The target is an FBD domain-containing protein from Brassicaceae.

Target sequence: MPNLRFLKVYKSKDDGNDLLHIPEETEFPRRLRLLHWKAYPRKSLPLRFYLENLVELKMRQSQLQKLWEGTKALTNLKKMDLSWSFNLKELPDFSNTTMLESLVLRGCKNLVEIHSSIGNLRRIEFLQMSFCVKLQVVPALFNLAPLAFVGM

Starting binder sequence: PSLEEEYRKEYSTPEFKKKARKALKRVKKLLKEYRKGKNKEEIAKELMKLMQILILKPNFYIPKQ

Predicted starting complex, target first:
């Protein structure tokens, strides 16, 4: 467990118990680089997760309303996918996620705003916001390095 | 039926696809003007309206050039 680099959780029917059965060894969270959790059942991530080491966060169909309480740094994060997270209302400030290469928010139907710091994502290679029907587009989006708007 | 299926029905009609193609062409033109630095506030207002259409497309994304 101390050397575990990724965690993948699928098909949770009793969502509260799966998190509680993960060993609470602090070494496990400190080495986690990849977290995939379909249908994550809580409104936010636990405060004791050490997000600074995460490279990839995929939480499709989650119950998240926001990613965490307060401010946390995601300095190593390259990929974030929160697709179809219907209760997600906001995203954190991107000022500490400068390594982000891919952001997928497909179908986040209650997401209203994205912080203007999104325009400072110098490494972004893929941004998808399809079906974010409530999202208010901000001018900072137009400051991303050469934009190629493609639809299929 | 999933929410994705409902959105695909609404935002994949020939009428919507035509509207989205026009919006994309206009966005590309306006971005060139926006980067020149004049009338940024007015151009940004139009860009925001057009982007509200484009984010409704199935599979809309912004790749690296």
């Amino acid at each position: 467990m101390p050397n575990l680099r990724f965690l993948k959780v699928y098909k949770s029917k009793d969502d509260g118990n799966d998190l509680l059965h993960i060993p609470e060894e602090t070494e496990f969270p400190r080495r986690l680089r990849l977290l995939h959790w379909k249908a994550y059942p809580r409104k936010s991530l636990p405060l004791r997760f050490y997000l600074e080491n995460l490279v990839e966060l995929k939480m499709r169909q989650s119950q998240l309303q926001k990613l965490w309480e307060g401010t946390k740094a995601l300095t190593n994060l390259k990929k974030m996918d929160l697709s179809w997270s219907f209760n997600l209302k906001e995203l954190p400030d991107f000022s500490n996620t400068t390594m982000l290469e891919s952001l997928v928010l497909r179908g986040c139907k209650n997401l209203v705003e994205i912080h203007s710091s999104i325009g400072n994502l110098r490494r972004i290679e893929f941004l998808q916001m399809s079906f974010c029907v409530k999202l208010q587009v901000v001018p900072a989006l137009f400051n991303l390095a050469p934009l190629a708007f493609v639809g299929m | 039926p999933s929410l994705e299926e409902e959105y695909r029905k609404e935002y994949s009609t020939p009428e919507f696809k035509k509207k989205a193609r026009k919006a994309l062409k206009r966005v590309k033109k306006l971005l060139k003007e926006y980067r020149k630095g004049k009338n940024k506030e007015e151009i940004a207002k139009e860009l925001m309206k057009l982007m509200q259409i484009l984010i409704l497309k199935p599979n809309f994304y912004i790749p690296k050039q």

All structures and binding outcomes described here come from computation, and none has been measured.

The first variant carries P63V, in the binder's C-terminal strand, and predicted binding is improved. Proline rests against target A148 and V150, whereas valine touches target F126 and forms a backbone hydrogen bond with A148. Valine suits an extended strand and has the amide hydrogen that proline lacks, which probably outweighs some packing lost elsewhere. This variant becomes the baseline.

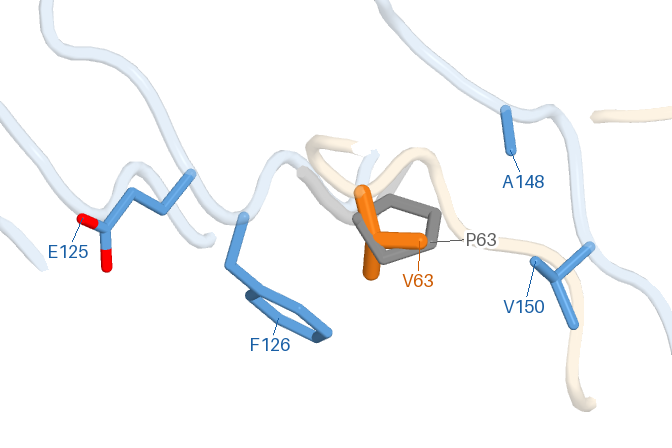
P63V beside target F126, A148 and V150, with the old side chain in gray, the new one in orange and target residues in blue. Each close-up shows one of several predicted models, with close polar atoms joined by dashes; the discussion ignores those that don't recur across predictions.

K64I, at the next strand position, is predicted to be deleterious. Isoleucine keeps the backbone bond to target E125 and adds contacts with target I124, L144 and A145. However, it removes a positive charge beside the acidic E125, and binder V63 loses touch with target F126. Either could offset the added packing, and the baseline keeps lysine.

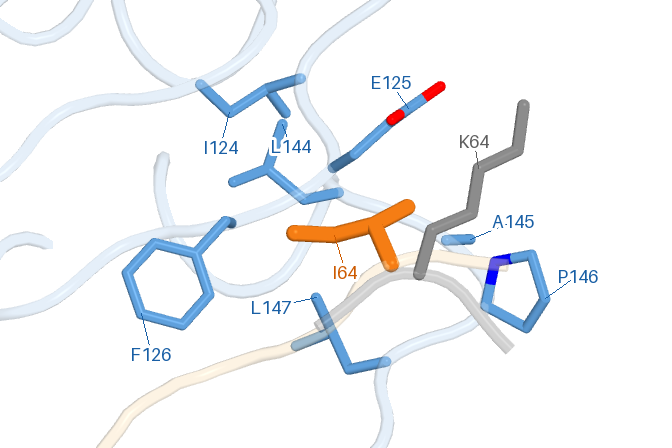
K64I with target I124, E125, L144 and A145.

With M51I in the binder's third helix, predicted binding is unchanged. Both side chains sit against target V137, F142 and F149, so this hydrophobic patch seems to accept a branched residue as readily as a flexible one. Methionine stays.

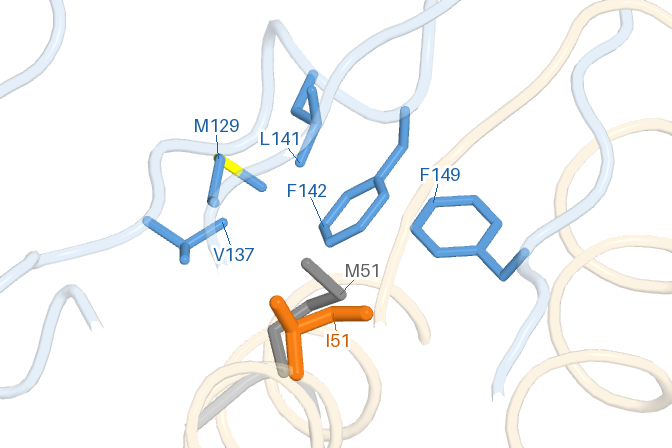
M51I among target V137, F142 and F149.

I62S, in the binder's strand, reduces predicted binding. Isoleucine pairs its backbone with target L127 and nestles among target L127, L141, L147 and F149. Serine makes no lasting contact, and the binder docks differently. A small polar side chain apparently cannot replace this hydrophobic anchor, so I62 is retained.

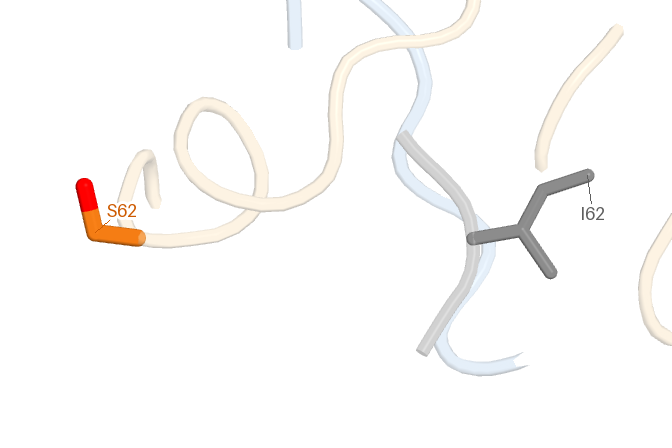
I62S, with the old binder overlaid on the variant and no target residue near enough to draw.

The third-helix substitution M48I is predicted to be neutral. Isoleucine still meets target P139 and F142 and exchanges V138 for V137. One bulky nonpolar residue seems to serve about as well as the other, and the baseline stands.

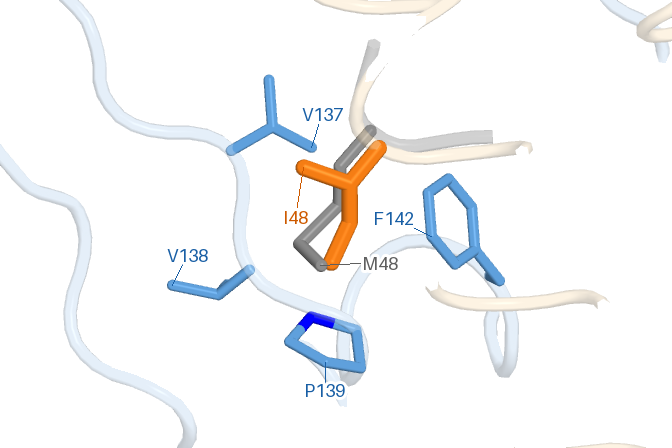
M48I against target V137, V138, P139 and F142.

F60P, in the loop leading into the binder's strand, sharply reduces predicted binding. Phenylalanine lies against target F149, while proline has no persistent partner and the binder takes up another position. Losing the aromatic contact and constraining the backbone just before the strand may both contribute. F60 is kept.

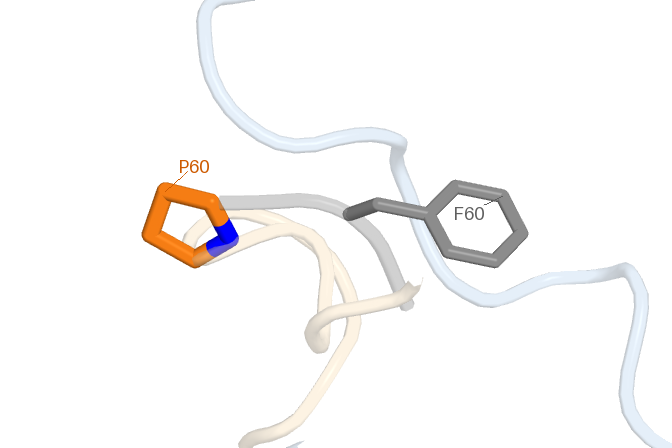
F60P, with the old binder superimposed on the variant and no target residue within drawing range.

Together, I55A in the third helix and Q65E at the binder's C-terminus are predicted to be deleterious. Residue 55 keeps its backbone bond to target F131, and residue 65 still lies along target P146, L147 and A148. The contacts do not explain the decline, which could reflect lost hydrophobic bulk or added negative charge. Neither substitution is adopted.

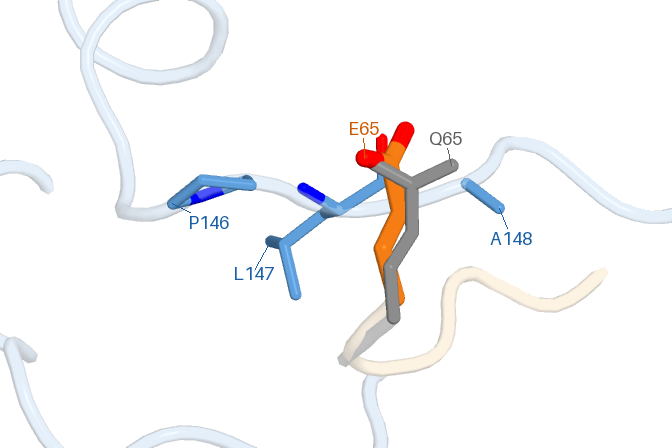
Q65E alongside target P146, L147 and A148.

Predicted binding is reduced by P58Q, in the loop after the binder's third helix. Glutamine preserves the backbone hydrogen bond to target R106 and the contact with F131, and adds a backbone bond to target S130. Since the contacts show no loss, proline's value may lie in stiffening the loop. It remains in the baseline.

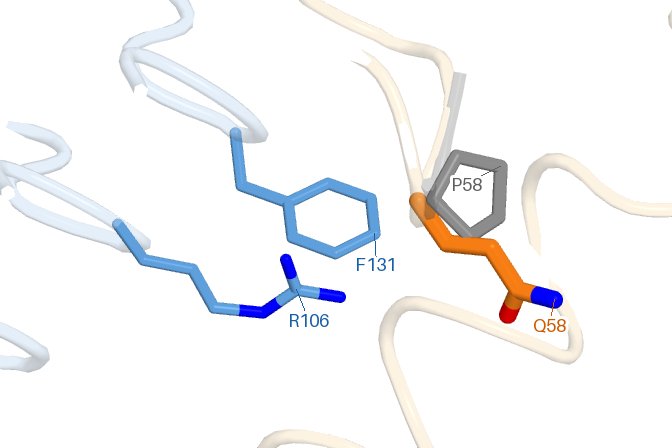
P58Q near target R106 and F131.

The next variant combines L24S in the second helix with P58V, and predicted binding is reduced. Serine only grazes target F149, which leucine helps to cover, and hydrogen bonds from binder Y34, R35 and Q65 disappear. Valine makes the same contacts as glutamine did at 58 and likewise lacks proline's rigidity. Either substitution could be responsible, and both are dropped.

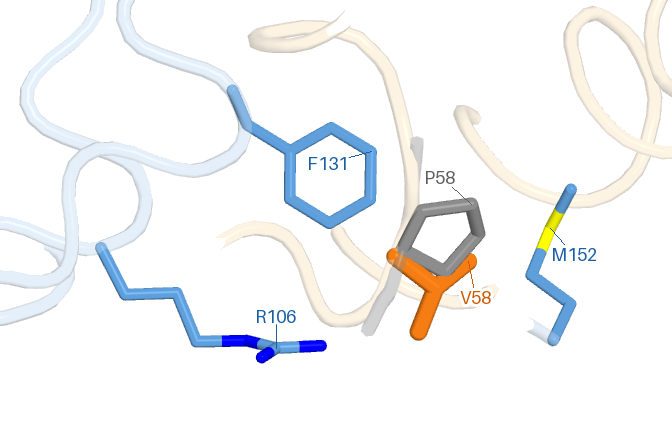
P58V with target R106, F131 and M152.

V63W is predicted to be deleterious. Tryptophan retains the strand's backbone bond to target A148 but loses the contact with target F126, and binder Q65 no longer engages target P146. The large ring probably fits poorly here and disturbs the end of the strand. Valine stays.

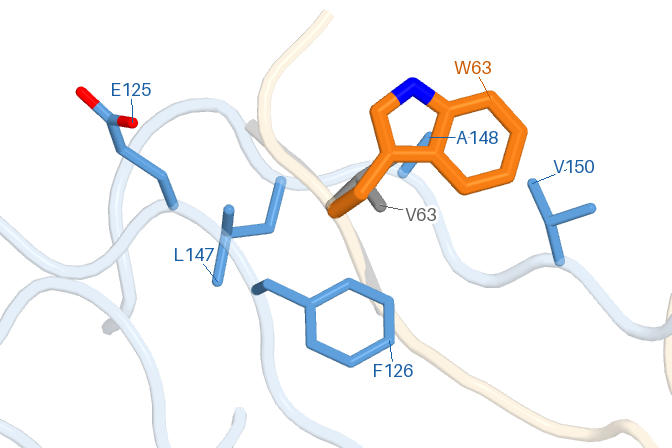
V63W beside target F126, A148 and V150.

Shortening the binder's last residue with Q65A leaves predicted binding unchanged. Alanine gives up target A148 but still touches P146 and L147 and keeps the backbone bond to P146. This suggests that the main chain matters more here than the side chain. The baseline keeps glutamine.

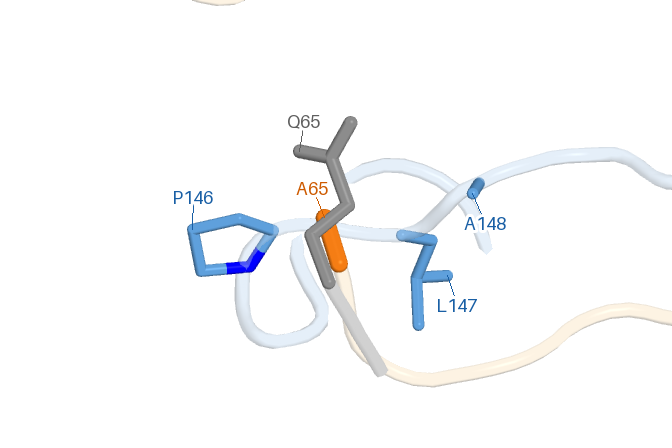
Q65A next to target P146, L147 and A148.

E4L in the first helix, paired with L47N in the third, reduces predicted binding. Leucine at 4 keeps the contact with target W84 and reaches F131, but cannot form glutamate's salt bridge with target R106. Asparagine at 47 still meets target F142, now presenting a polar amide to an aromatic ring. Both are plausible costs that this variant cannot separate, and neither is carried forward.

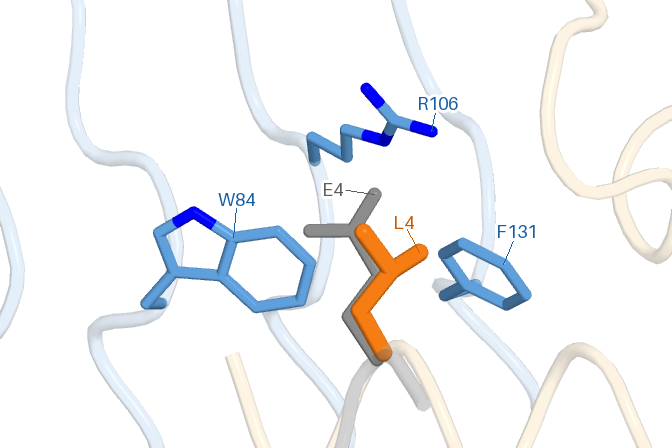
E4L among target W84, R106 and F131.

M48A is predicted to be beneficial. Methionine touches target V138, P139 and F142, while alanine touches V137 and P139. Elsewhere, binder R8 and Y11 gain contact with target F131, although binder L31 loses target F142. As the bulkier isoleucine was neutral, a small side chain may let the third helix settle more comfortably against the target. A48 joins the baseline.

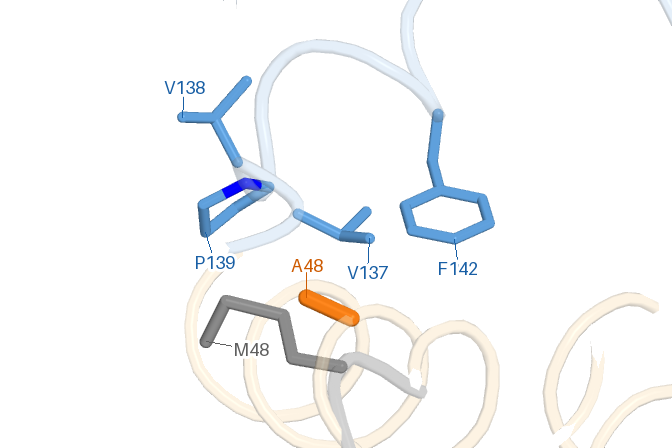
M48A facing target V137, V138, P139 and F142.

With Y7L in the binder's first helix, predicted binding is greatly reduced. Tyrosine spans target W84, F131 and V133, but leucine reaches only F131, and binder R8 loses its own contact with that residue. A broad aromatic ring appears necessary to bridge this patch, so tyrosine is retained.

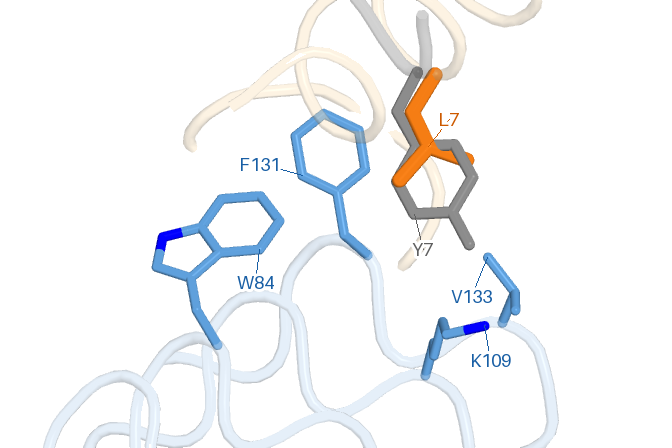
Y7L with target W84, F131 and V133.

L47M and K57L, made together, improve predicted binding. Methionine takes over leucine's contact with target F142. In the binder's loop, lysine lies against target M152, whereas leucine only brushes target S130, F131 and G151. The contacts offer no clear reason for the gain, and neither substitution can be credited alone. Both enter the baseline.

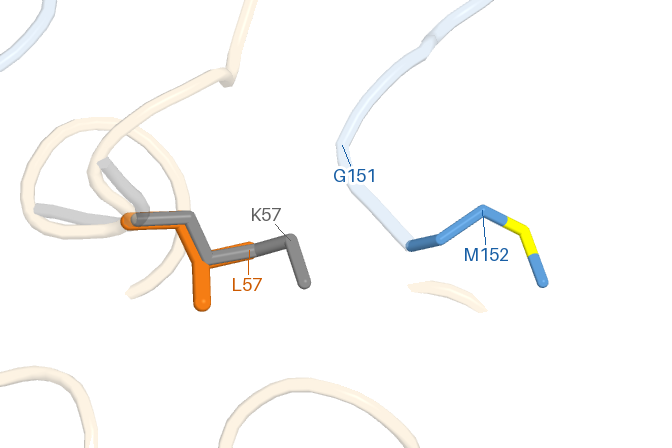
K57L near target G151 and M152.

Enlarging that loop residue with L57F is predicted to be deleterious. Phenylalanine makes a definite contact with target M152 in place of leucine's glancing ones, so the contacts do not account for the result. The rigid ring may be harder to accommodate than an aliphatic chain. Leucine stays.

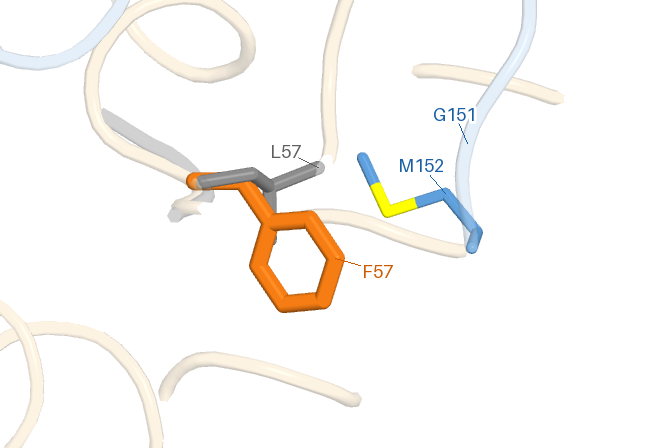
L57F beside target G151 and M152.

Predicted binding is reduced by V27Y in the binder's second helix. Valine touches target F149, and tyrosine extends to F142 as well, but binder L31 loses its contact with F149. The ring probably crowds an already occupied hydrophobic patch, and the baseline keeps valine.

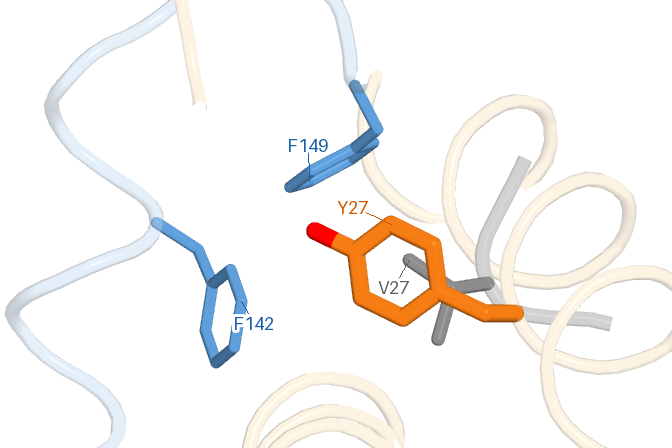
V27Y against target F142 and F149.

P1M at the binder's N-terminus and E10K in its first helix are jointly predicted to be beneficial. Neither position contacts the target consistently, before or after, so the contacts give no explanation. An indirect effect on the helix or on overall charge is possible. Both are carried forward.

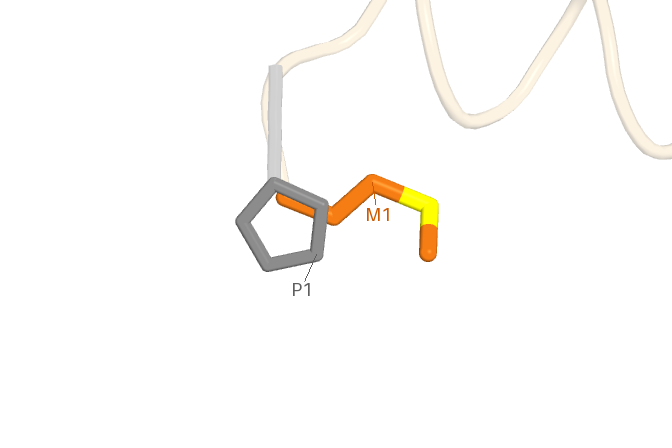
P1M, with no target residue close enough to be shown.

K45Q, in the third helix, is predicted to be neutral. Glutamine rests on target P139, which lysine only skims, and binder Q52 gains a hydrogen bond to the backbone of target L135. Binder I55 and V63 lose contacts with target C132 and A148, respectively, so the changes may cancel. Lysine is kept.

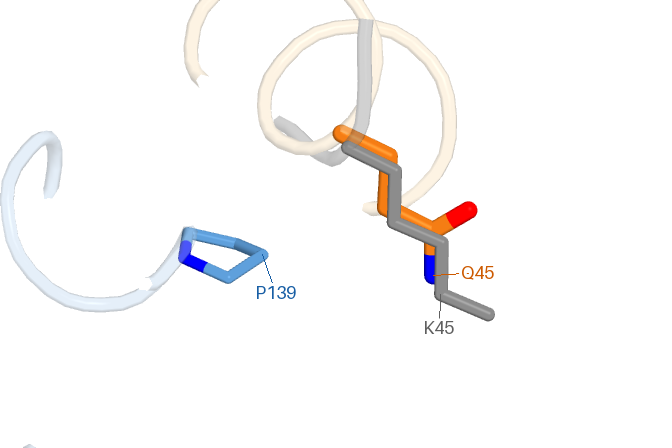
K45Q next to target P139.

The best design is the baseline carrying P1M, E10K, L47M, M48A, K57L and P63V. Its predicted binding is greatly improved over the starting binder, and its interface is modelled with confidence.

Final binder sequence: MSLEEEYRKKYSTPEFKKKARKALKRVKKLLKEYRKGKNKEEIAKEMAKLMQILILLPNFYIVKQ

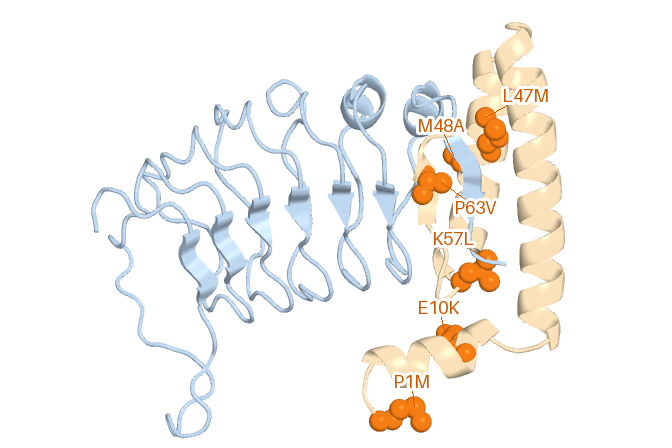
The final complex, with the target in pale blue, the binder in pale orange and side chains that differ from the start as orange spheres.

For this target, the predictions favor a binder strand, residues 61 to 64, that pairs its backbone with target E125, L127, A148 and V150. It does best with hydrophobic I62 as an anchor and aromatic F60 just before it. Position 63 prefers valine to proline or tryptophan, position 64 prefers lysine to isoleucine, and position 65 tolerates alanine. In the preceding loop, proline is favored at 58 and leucine over phenylalanine at 57.

On the helices, the predictions favor an aromatic Y7 across target F131 and V133, with acidic E4 nearby to pair with target R106. Target F142 and F149 are best covered by moderately sized nonpolar side chains at binder positions 24, 27, 47 and 51, with a small alanine at 48 facing target V137 and P139. The evidence for positions 4, 24 and 47 comes only from paired substitutions.

The changes to avoid, by these predictions, are a small polar residue at 62, proline at 60, loss of the ring at 7, and large aromatics at 27, 57 or 63. Extra contacts alone are a poor guide, since several variants gain them while predicted binding falls.